# Antibody Fv design against a ribbon-helix-helix antitoxin

The target was the ribbon-helix-helix domain protein that forms the antitoxin component of a Eubacteriales toxin-antitoxin system.

Target sequence: MLSKNVFIDGIERLVLEYKDKGFDMTKEKAEQWYSFMKNMSESEFNRKIDNCLMTCRRSPTMADVLDIKDNPNETQRPQIPYI

Starting Fv (heavy chain H: and light chain L:, each numbered sequentially): VH: QVQLQESGAELVRPGASVKLSCKASGYTSTFGEMNWVKQRPGQGLEWIGNIGPVLKLINYNQKFKDKATLTVDKSSNTAYIQLSSPTSEDSAVYYCTRRVRTFYYWGQGTTLTVSA VL: DIQLTQSPALMSASPGEKVTMTCSASSSINDMYWYQQKPRSSPKPWIYLDSPLASGVPARFSGSGSGTSYSLTISSMEAEDAATYYCQQAHDLSTTFGGGTKLELK

Predicted complex (target, then binder):
């Protein structure tokens, strides 16, 4: 499972960037986030944190970090690989 | 490189409140946990708890939650442990240790003696 | 909390002997640390992240293991290796230490 130390280091990177944009991480929220992220590899988790930092202009939700693109207004998913 | 400087040895009477300090210097990222560890004479290492300086997330070993209070002063990069109502069972060396990524940096330890 | 059980609590070895001590975790972990402590001294980082040696640690030391079972090995005991060794899990936010293995020179 994902190391909690790696997880909390990633969350602290989000706090650094988004605290003044309203990002408020409590222990209870961190535990819930971990329960959804615990099966990721370290490299996948760090990549998702990096992507969030590069793309989110506002305080991220857990869905933003997980990169879930479930927008009801989208009619199709992109087919072009990001490379 | 992180260096941790702990406060000097203390001799206190039972019940006299005591507060120990641990100042971090060197590579001084404000992000990372500070841990406190107790070691009684001739015994092993006991983790007391930690405090994260950014979120101030505090975790205690259940054994110590009514004994120890962890705080930080972010402006001075100093962590504190306060021991309530000390008894002879609290006589020990107290270490601070700071995790930065994969490394744990250790202070030199503070000897607390609670007189009988 | 994740409990760590070190075995044996006490052992002796003659110079040149291979020494192996173990640290067992109550649940699977990824990150195990080892410390050496001599009397009247603070614990010294010895092995981190299961196997890499800390700076200045002799090459006769090695760490191995995964999941719930980890070990520290000295390929050939030397007098200076007599010390107490502690394992630490850093997988959980509530880090824990084993009870220690005291290694004496026979």
């Amino acid at each position: 499972m994902l190391s909690k130390n790696v997880f909390i280091d990633g969350i602290e990177r989000l706090v650094l960037e988004y605290k003044d944009k309203g990002f408020d991480m409590t222990k209870e929220k961190a535990e819930q986030w971990y329960s959804f992220m615990k099966n990721m590899s370290e490299s996948e988790f760090n990549r998702k944190i990096d992507n969030c930092l590069m793309t989110c202009r506002r305080s991220p939700t857990m869905a933003d970090v997980l990169d879930i693109k479930d927008n009801p207004n989208e009619t199709q998913r992109p087919q072009i690989p990001y490379i | 490189q992180v260096q941790l400087q702990e406060s000097g040895a203390e001799l206190v009477r039972p019940g006299a409140s005591v507060k120990l300090s641990c100042k971090a210097s060197g590579y001084t990222s404000t992000f990372g946990e500070m841990n406190w560890v107790k070691q009684r004479p001739g015994q092993g290492l006991e983790w007391i708890g930690n405090i994260g300086p950014v979120l101030k997330l505090i975790n205690y070993n259940q054994k110590f939650k009514d004994k120890a209070t962890l705080t930080v002063d972010k402006s001075s990069n100093t962590a504190y442990i306060q021991l309530s109502s000390p008894t002879s069972e609290d006589s020990a060396v107290y270490y601070c240790t700071r995790r930065v990524r994969t490394f744990y940096y250790w202070g030199q330890g503070t000897t607390l003696t609670v007189s009988a | 909390d994740i409990q760590l059980t070190q075995s044996p609590a006490l052992m002796s070895a003659s110079p040149g002997e291979k020494v192996t001590m173990t640290c067992s975790a109550s649940s699977s972990i990824n990150d195990m640390y080892w410390y050496q402590q001599k009397p009247r001294s603070s614990p010294k980082p010895w092995i981190y992240l299961d196997s890499p040696l800390a700076s200045g640690v002799p090459a006769r030391f090695s760490g191995s293991g995964s999941g719930t079972s980890y070990s520290l090995t000295i390929s050939s005991m030397e007098a200076e290796d007599a010390a107490t060794y502690y394992c630490q899990q850093a997988h959980d936010l509530s880090t824990t230490f084993g009870g220690g293995t005291k290694l004496e020179l026979k």

All structures and binding effects described here were computed, not measured.

## CDR-H2 and the CDR3 loops

In round 1, H:Leu57Val and L:His91Val together were predicted to impair binding. H:Leu57 had rested on target Lys27, while L:His91 had packed against target Met1 and Ser3 and made a backbone hydrogen bond with Lys4. Shorter valines may have lost that reach, but the variant could not be placed reliably, and neither mutation was isolated.

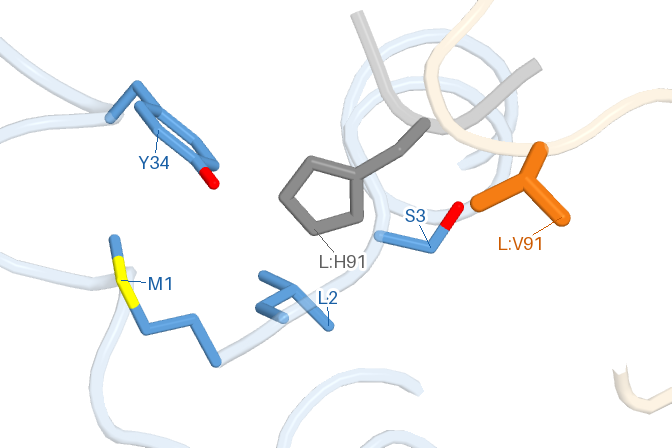
L:His91Val near target Met1, Leu2, Ser3 and Tyr34, with the old side chain gray, the new one orange and target residues blue. Each close-up shows one of several predicted models, with close polar atoms joined by dashes; a bond that most other predictions lack is treated as absent in the text.

Round 2 tried H:Arg99Tyr in CDR-H3, which was also predicted to impair binding. The arginine had packed on target Asn5 and formed a salt bridge with Asp9. Neutral tyrosine could not supply that charge pairing, a plausible cause, although no dependable pose emerged. The starting design remained the running best.

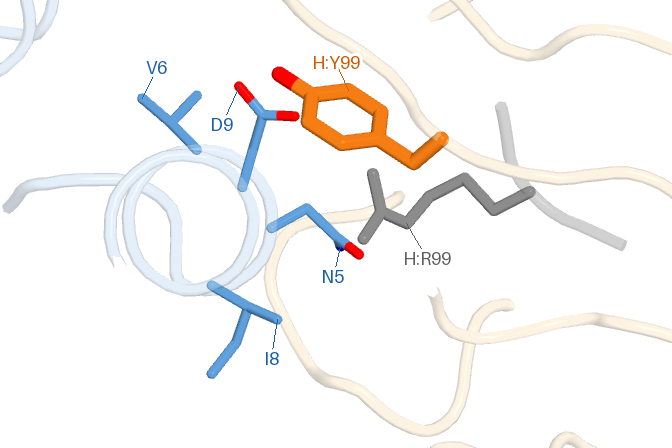
H:Arg99Tyr beside target Asn5, Val6, Ile8 and Asp9.

H:Gly52Trp, in round 3, was predicted to improve binding greatly and became the running best. Glycine had made no consistent contact from CDR-H2, whereas tryptophan lay against target Asn5, Ile8 and Glu12 and hydrogen-bonded to Asp9. Its broad ring, which carries a hydrogen-bond donor, probably filled unused space along this helix. H:Glu33 and H:Val54 also gained hydrogen bonds, while contacts with target Met25 and Lys27 and a backbone bond from L:Ala90 to Asn5 disappeared.

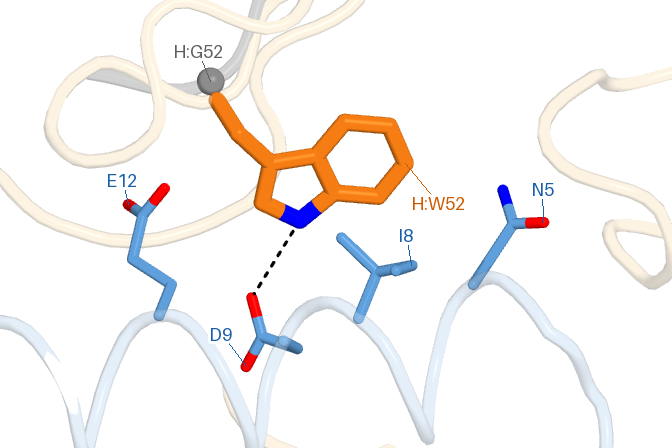
H:Gly52Trp with target Asn5, Ile8, Asp9 and Glu12, the old binder laid onto the new pose.

## CDR-H1 and CDR-L3

Round 4 combined H:Phe31Arg with L:Thr95Tyr, a pair predicted to improve binding and carried forward. The phenylalanine had packed on target Glu12, Arg13 and Leu16. Arginine kept the latter two contacts and formed salt bridges with Asp9 and Glu12, despite lying near the like-charged Arg13. L:Tyr95 packed on target Asn5, which threonine had only grazed, while H:Glu33 lost its hydrogen bonds. Either the charge pairing or the added packing could have driven the gain.

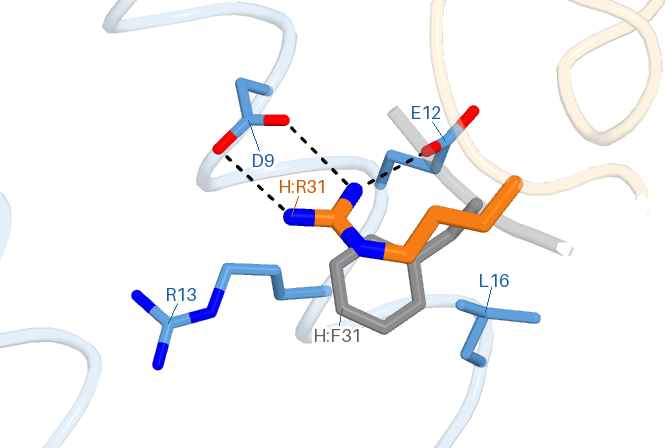
H:Phe31Arg among target Asp9, Glu12, Arg13 and Leu16.

The L:His91Phe mutation of round 5 was predicted to impair binding. Phenylalanine preserved the packing on target Met1 and Ser3 and the backbone bond with Lys4, but lacked histidine's hydrogen bond to the Met1 backbone. L:Asn30 also lost touch with Met1. The ring's polar nitrogens therefore seemed to matter as well as its shape.

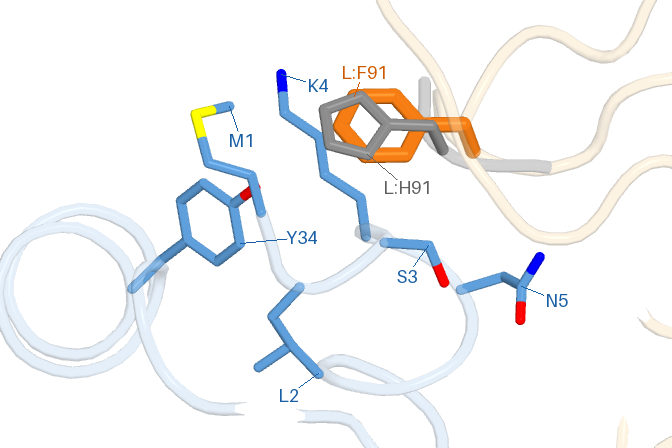
L:His91Phe with target Met1 through Asn5 and Tyr34.

In round 6, H:Gly32Asn with L:Tyr95Asp was predicted to impair binding severely. The H:Gly32 backbone had hydrogen-bonded to target Glu12, and L:Tyr95 had covered Asn5. Crowding at the first site or lost packing at the second was conceivable, but the modelled complex was too uncertain to tell.

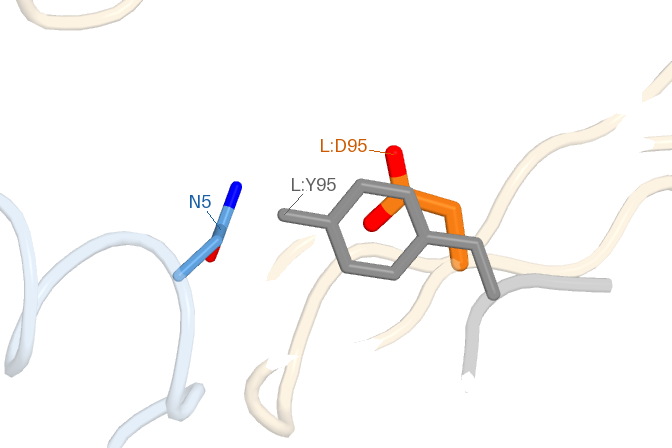
L:Tyr95Asp near target Asn5, the variant laid onto the earlier design's pose.

## CDR-L1 and the contacts along the target helix

Round 7 introduced L:Asp31Asn, which was predicted to improve binding and joined the running best. The aspartate had sat close to target Glu42, another negative charge. Asparagine, similar in size but neutral, only brushed Glu42, and L:Tyr48 gained packing against it. Relief of repulsion was the likely benefit, since the new side chain itself made little contact.

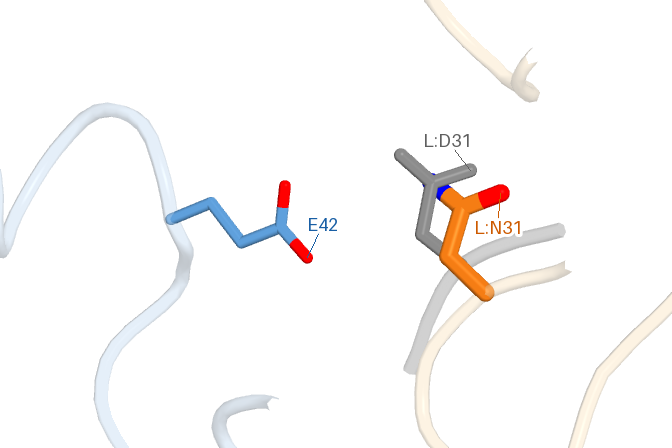
L:Asp31Asn next to target Glu42.

With L:Tyr33Gln in round 8, the mutation was predicted to impair binding. Tyrosine had hydrogen-bonded to target Asn5; glutamine made no lasting contact, and the bond from H:Tyr104 to Asn5 vanished too. Polarity alone was apparently insufficient without the reach and rigidity of the ring.

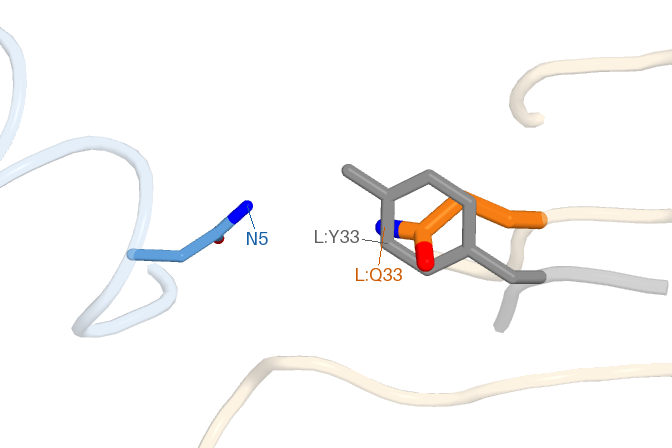
L:Tyr33Gln near target Asn5.

H:Val54Tyr, tested in round 9, was predicted to impair binding sharply. Like valine, tyrosine packed on target Glu12 and Leu16, and its backbone added a hydrogen bond to Glu12. Elsewhere, however, H:Leu57 left target Ile8, and both L:Asn30 packing and the L:His91 hydrogen bond at Met1 were lost. The larger ring may have nudged the target enough to loosen distant contacts.

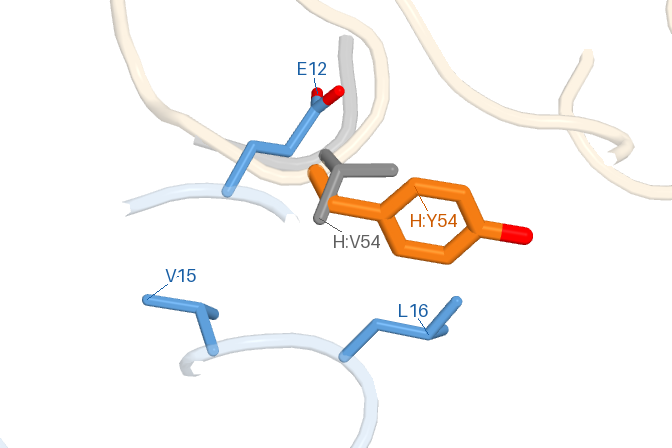
H:Val54Tyr with target Glu12, Val15 and Leu16.

Round 10 paired L:Leu93Ile with L:Tyr95Glu and was predicted to impair binding substantially. Isoleucine retained leucine's packing on target Lys4 and also reached Ile8, while glutamate exchanged tyrosine's packing on Asn5 for a hydrogen bond. Meanwhile L:Tyr33 and H:Tyr104 both lost their bonds to Asn5, and H:Arg101 approached the like-charged target Arg13. Disruption around Asn5 was a plausible cause, though the two mutations could not be separated.

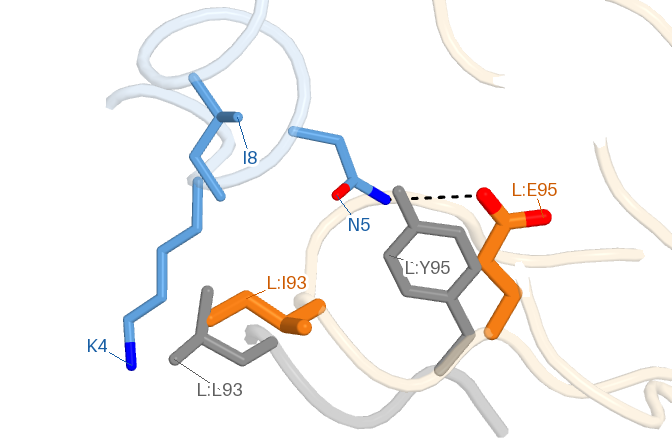
L:Leu93Ile and L:Tyr95Glu with target Lys4, Asn5 and Ile8.

## The light-chain framework and CDR-H3

The framework mutation L:Tyr48Phe in round 11 was predicted to leave binding essentially unchanged, and tyrosine was retained. Removing the hydroxyl ended a hydrogen bond to target Glu42 and reduced packing there to a glancing touch. Those contacts apparently contributed little on balance.

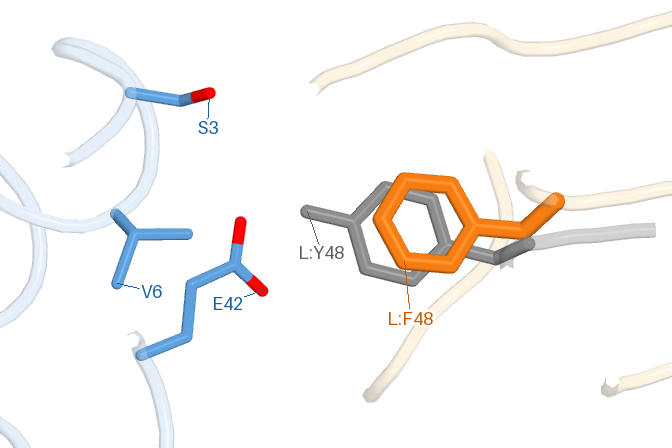
L:Tyr48Phe near target Ser3, Val6 and Glu42.

In round 12, H:Arg99Glu together with L:Asp92Gly was predicted to impair binding strongly. By then H:Arg99 only skimmed target Asn5, Val6 and Asp9. Glutamate hydrogen-bonded to Ser3 and Asn5, but in a different binding pose, and glycine traded the L:Asp92 salt bridge with target Lys4 for a backbone bond. Losing that bridge, or introducing an acid near Asp9, may have disfavored the earlier arrangement.

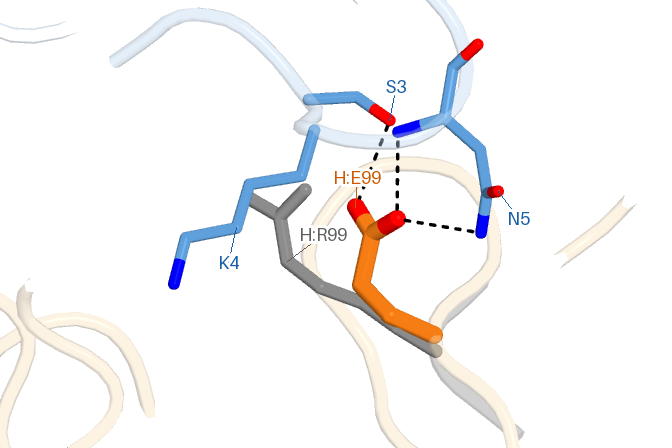
H:Arg99Glu with target Ser3, Lys4 and Asn5, the old binder laid onto the new pose.

Round 13 brought H:Arg99Asn and L:Tyr33Val, together predicted to impair binding heavily. Neither new residue held a contact, so the arginine's light touches and the tyrosine's hydrogen bond to target Asn5 were gone. The pose shifted, separating L:Tyr48 from Glu42 and breaking the L:Ala90 backbone bond with Asn5. This agreed with round 8 on the value of L:Tyr33, without isolating it.

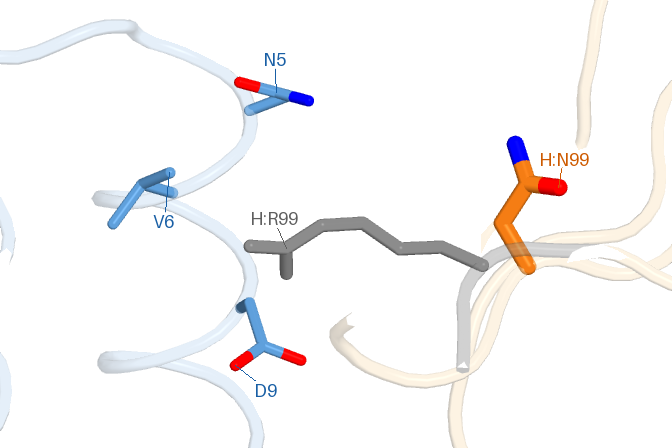
H:Arg99Asn near target Asn5, Val6 and Asp9.

## Around target Glu42, Glu12 and Asn5

L:Asn31Tyr in round 14 was predicted to impair binding markedly. Tyrosine packed on target Glu42, which asparagine had scarcely reached, and L:Asn30 gained contacts there too. In exchange, L:Asn30 left Met1, L:Tyr33 lost its bond to Asn5, and L:Tyr48 lost its bond to Glu42. Together with round 7, this suggested that the position suited a small, neutral residue.

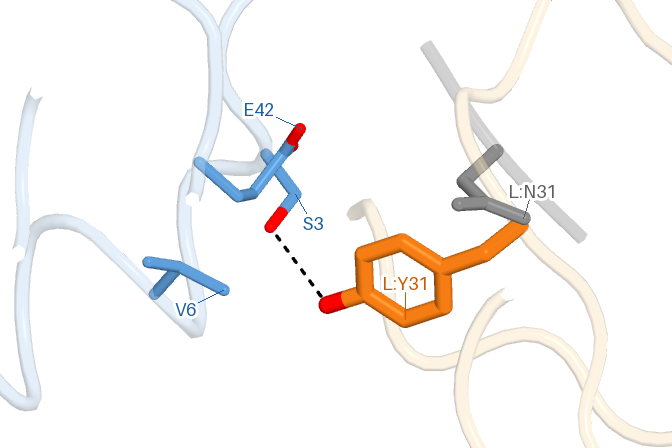
L:Asn31Tyr with target Ser3, Val6 and Glu42.

For round 15, the combination of H:Gly32Phe and L:Tyr48Ser was predicted to impair binding by a wide margin. The glycine's backbone bond to target Glu12 and the tyrosine's contacts with Glu42 disappeared without replacement at either position. H:Arg31 also lost its Glu12 salt bridge, and CDR-H2 packing rearranged. Round 11 had shown the Glu42 contacts to be dispensable, casting suspicion on H:Phe32, although serine also removed an aromatic ring that phenylalanine had kept.

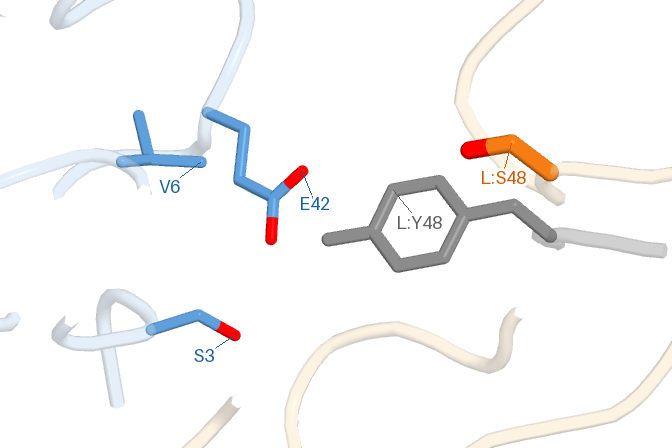
L:Tyr48Ser near target Ser3, Val6 and Glu42.

Round 16 joined H:Gly32Asn to L:Ala90Val, and the pair was predicted to impair binding severely. Position H:32 again lost its backbone bond to target Glu12, and H:Arg31 its salt bridge there. Alanine had packed on target Asn5 and bonded to it backbone to backbone, whereas valine hardly touched it. Both sites may have been too tight for larger side chains.

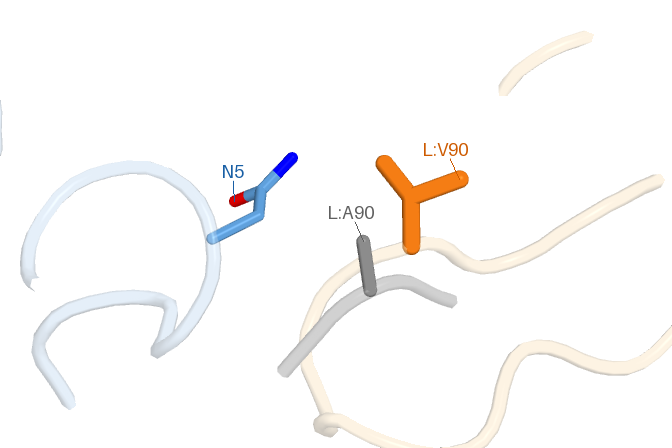
L:Ala90Val beside target Asn5.

## What the target wanted from a binder

The best design overall came from round 7 and carried H:Phe31Arg, H:Gly52Trp, L:Asp31Asn and L:Thr95Tyr. It was predicted to improve binding greatly over the start, with a confidently modelled interface.

Final sequence: VH: QVQLQESGAELVRPGASVKLSCKASGYTSTRGEMNWVKQRPGQGLEWIGNIWPVLKLINYNQKFKDKATLTVDKSSNTAYIQLSSPTSEDSAVYYCTRRVRTFYYWGQGTTLTVSA VL: DIQLTQSPALMSASPGEKVTMTCSASSSINNMYWYQQKPRSSPKPWIYLDSPLASGVPARFSGSGSGTSYSLTISSMEAEDAATYYCQQAHDLSYTFGGGTKLELK

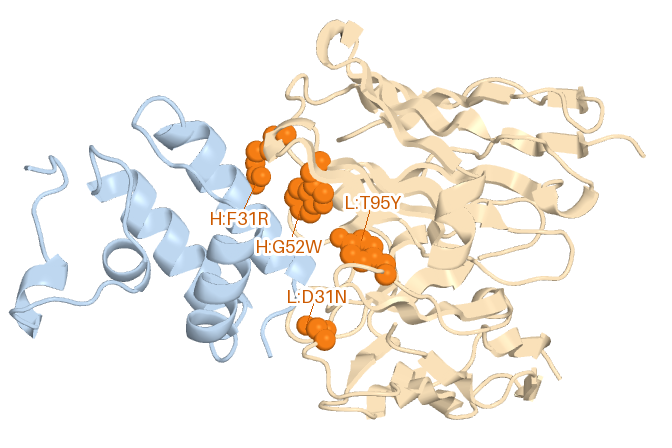
The whole final complex, with the target pale blue, the binder pale orange and side chains that differ from the start as orange spheres.

Along the target helix from Ile8 to Leu16, the predictions favored a large aromatic at H:52, the clearest single gain, and a compact hydrophobic residue at H:54, with H:Leu55 and H:Leu57 supplying further packing. They also favored a positive H:Arg31 facing Asp9 and Glu12, and glycine at H:32, though both were tested only in paired mutations.

Near the target's N-terminus, they favored a polar ring at L:91 for Met1 and tyrosine at L:33 for Asn5, which was also held by H:Tyr104, L:Tyr95 and the small L:Ala90. Evidence for L:Ala90, L:Tyr95 and the acidic L:Asp92 opposite Lys4 came only from pairs. Every variant replacing H:Arg99 fared worse, although its sparse final contacts did not explain why. Beside target Glu42, a small neutral residue suited L:31, and either tyrosine or phenylalanine served at L:48.

The predictions disfavored an acid at L:31, bulky rings at L:31 or H:54, and new contacts gained at the expense of the hydrogen bonds around target Met1 and Asn5.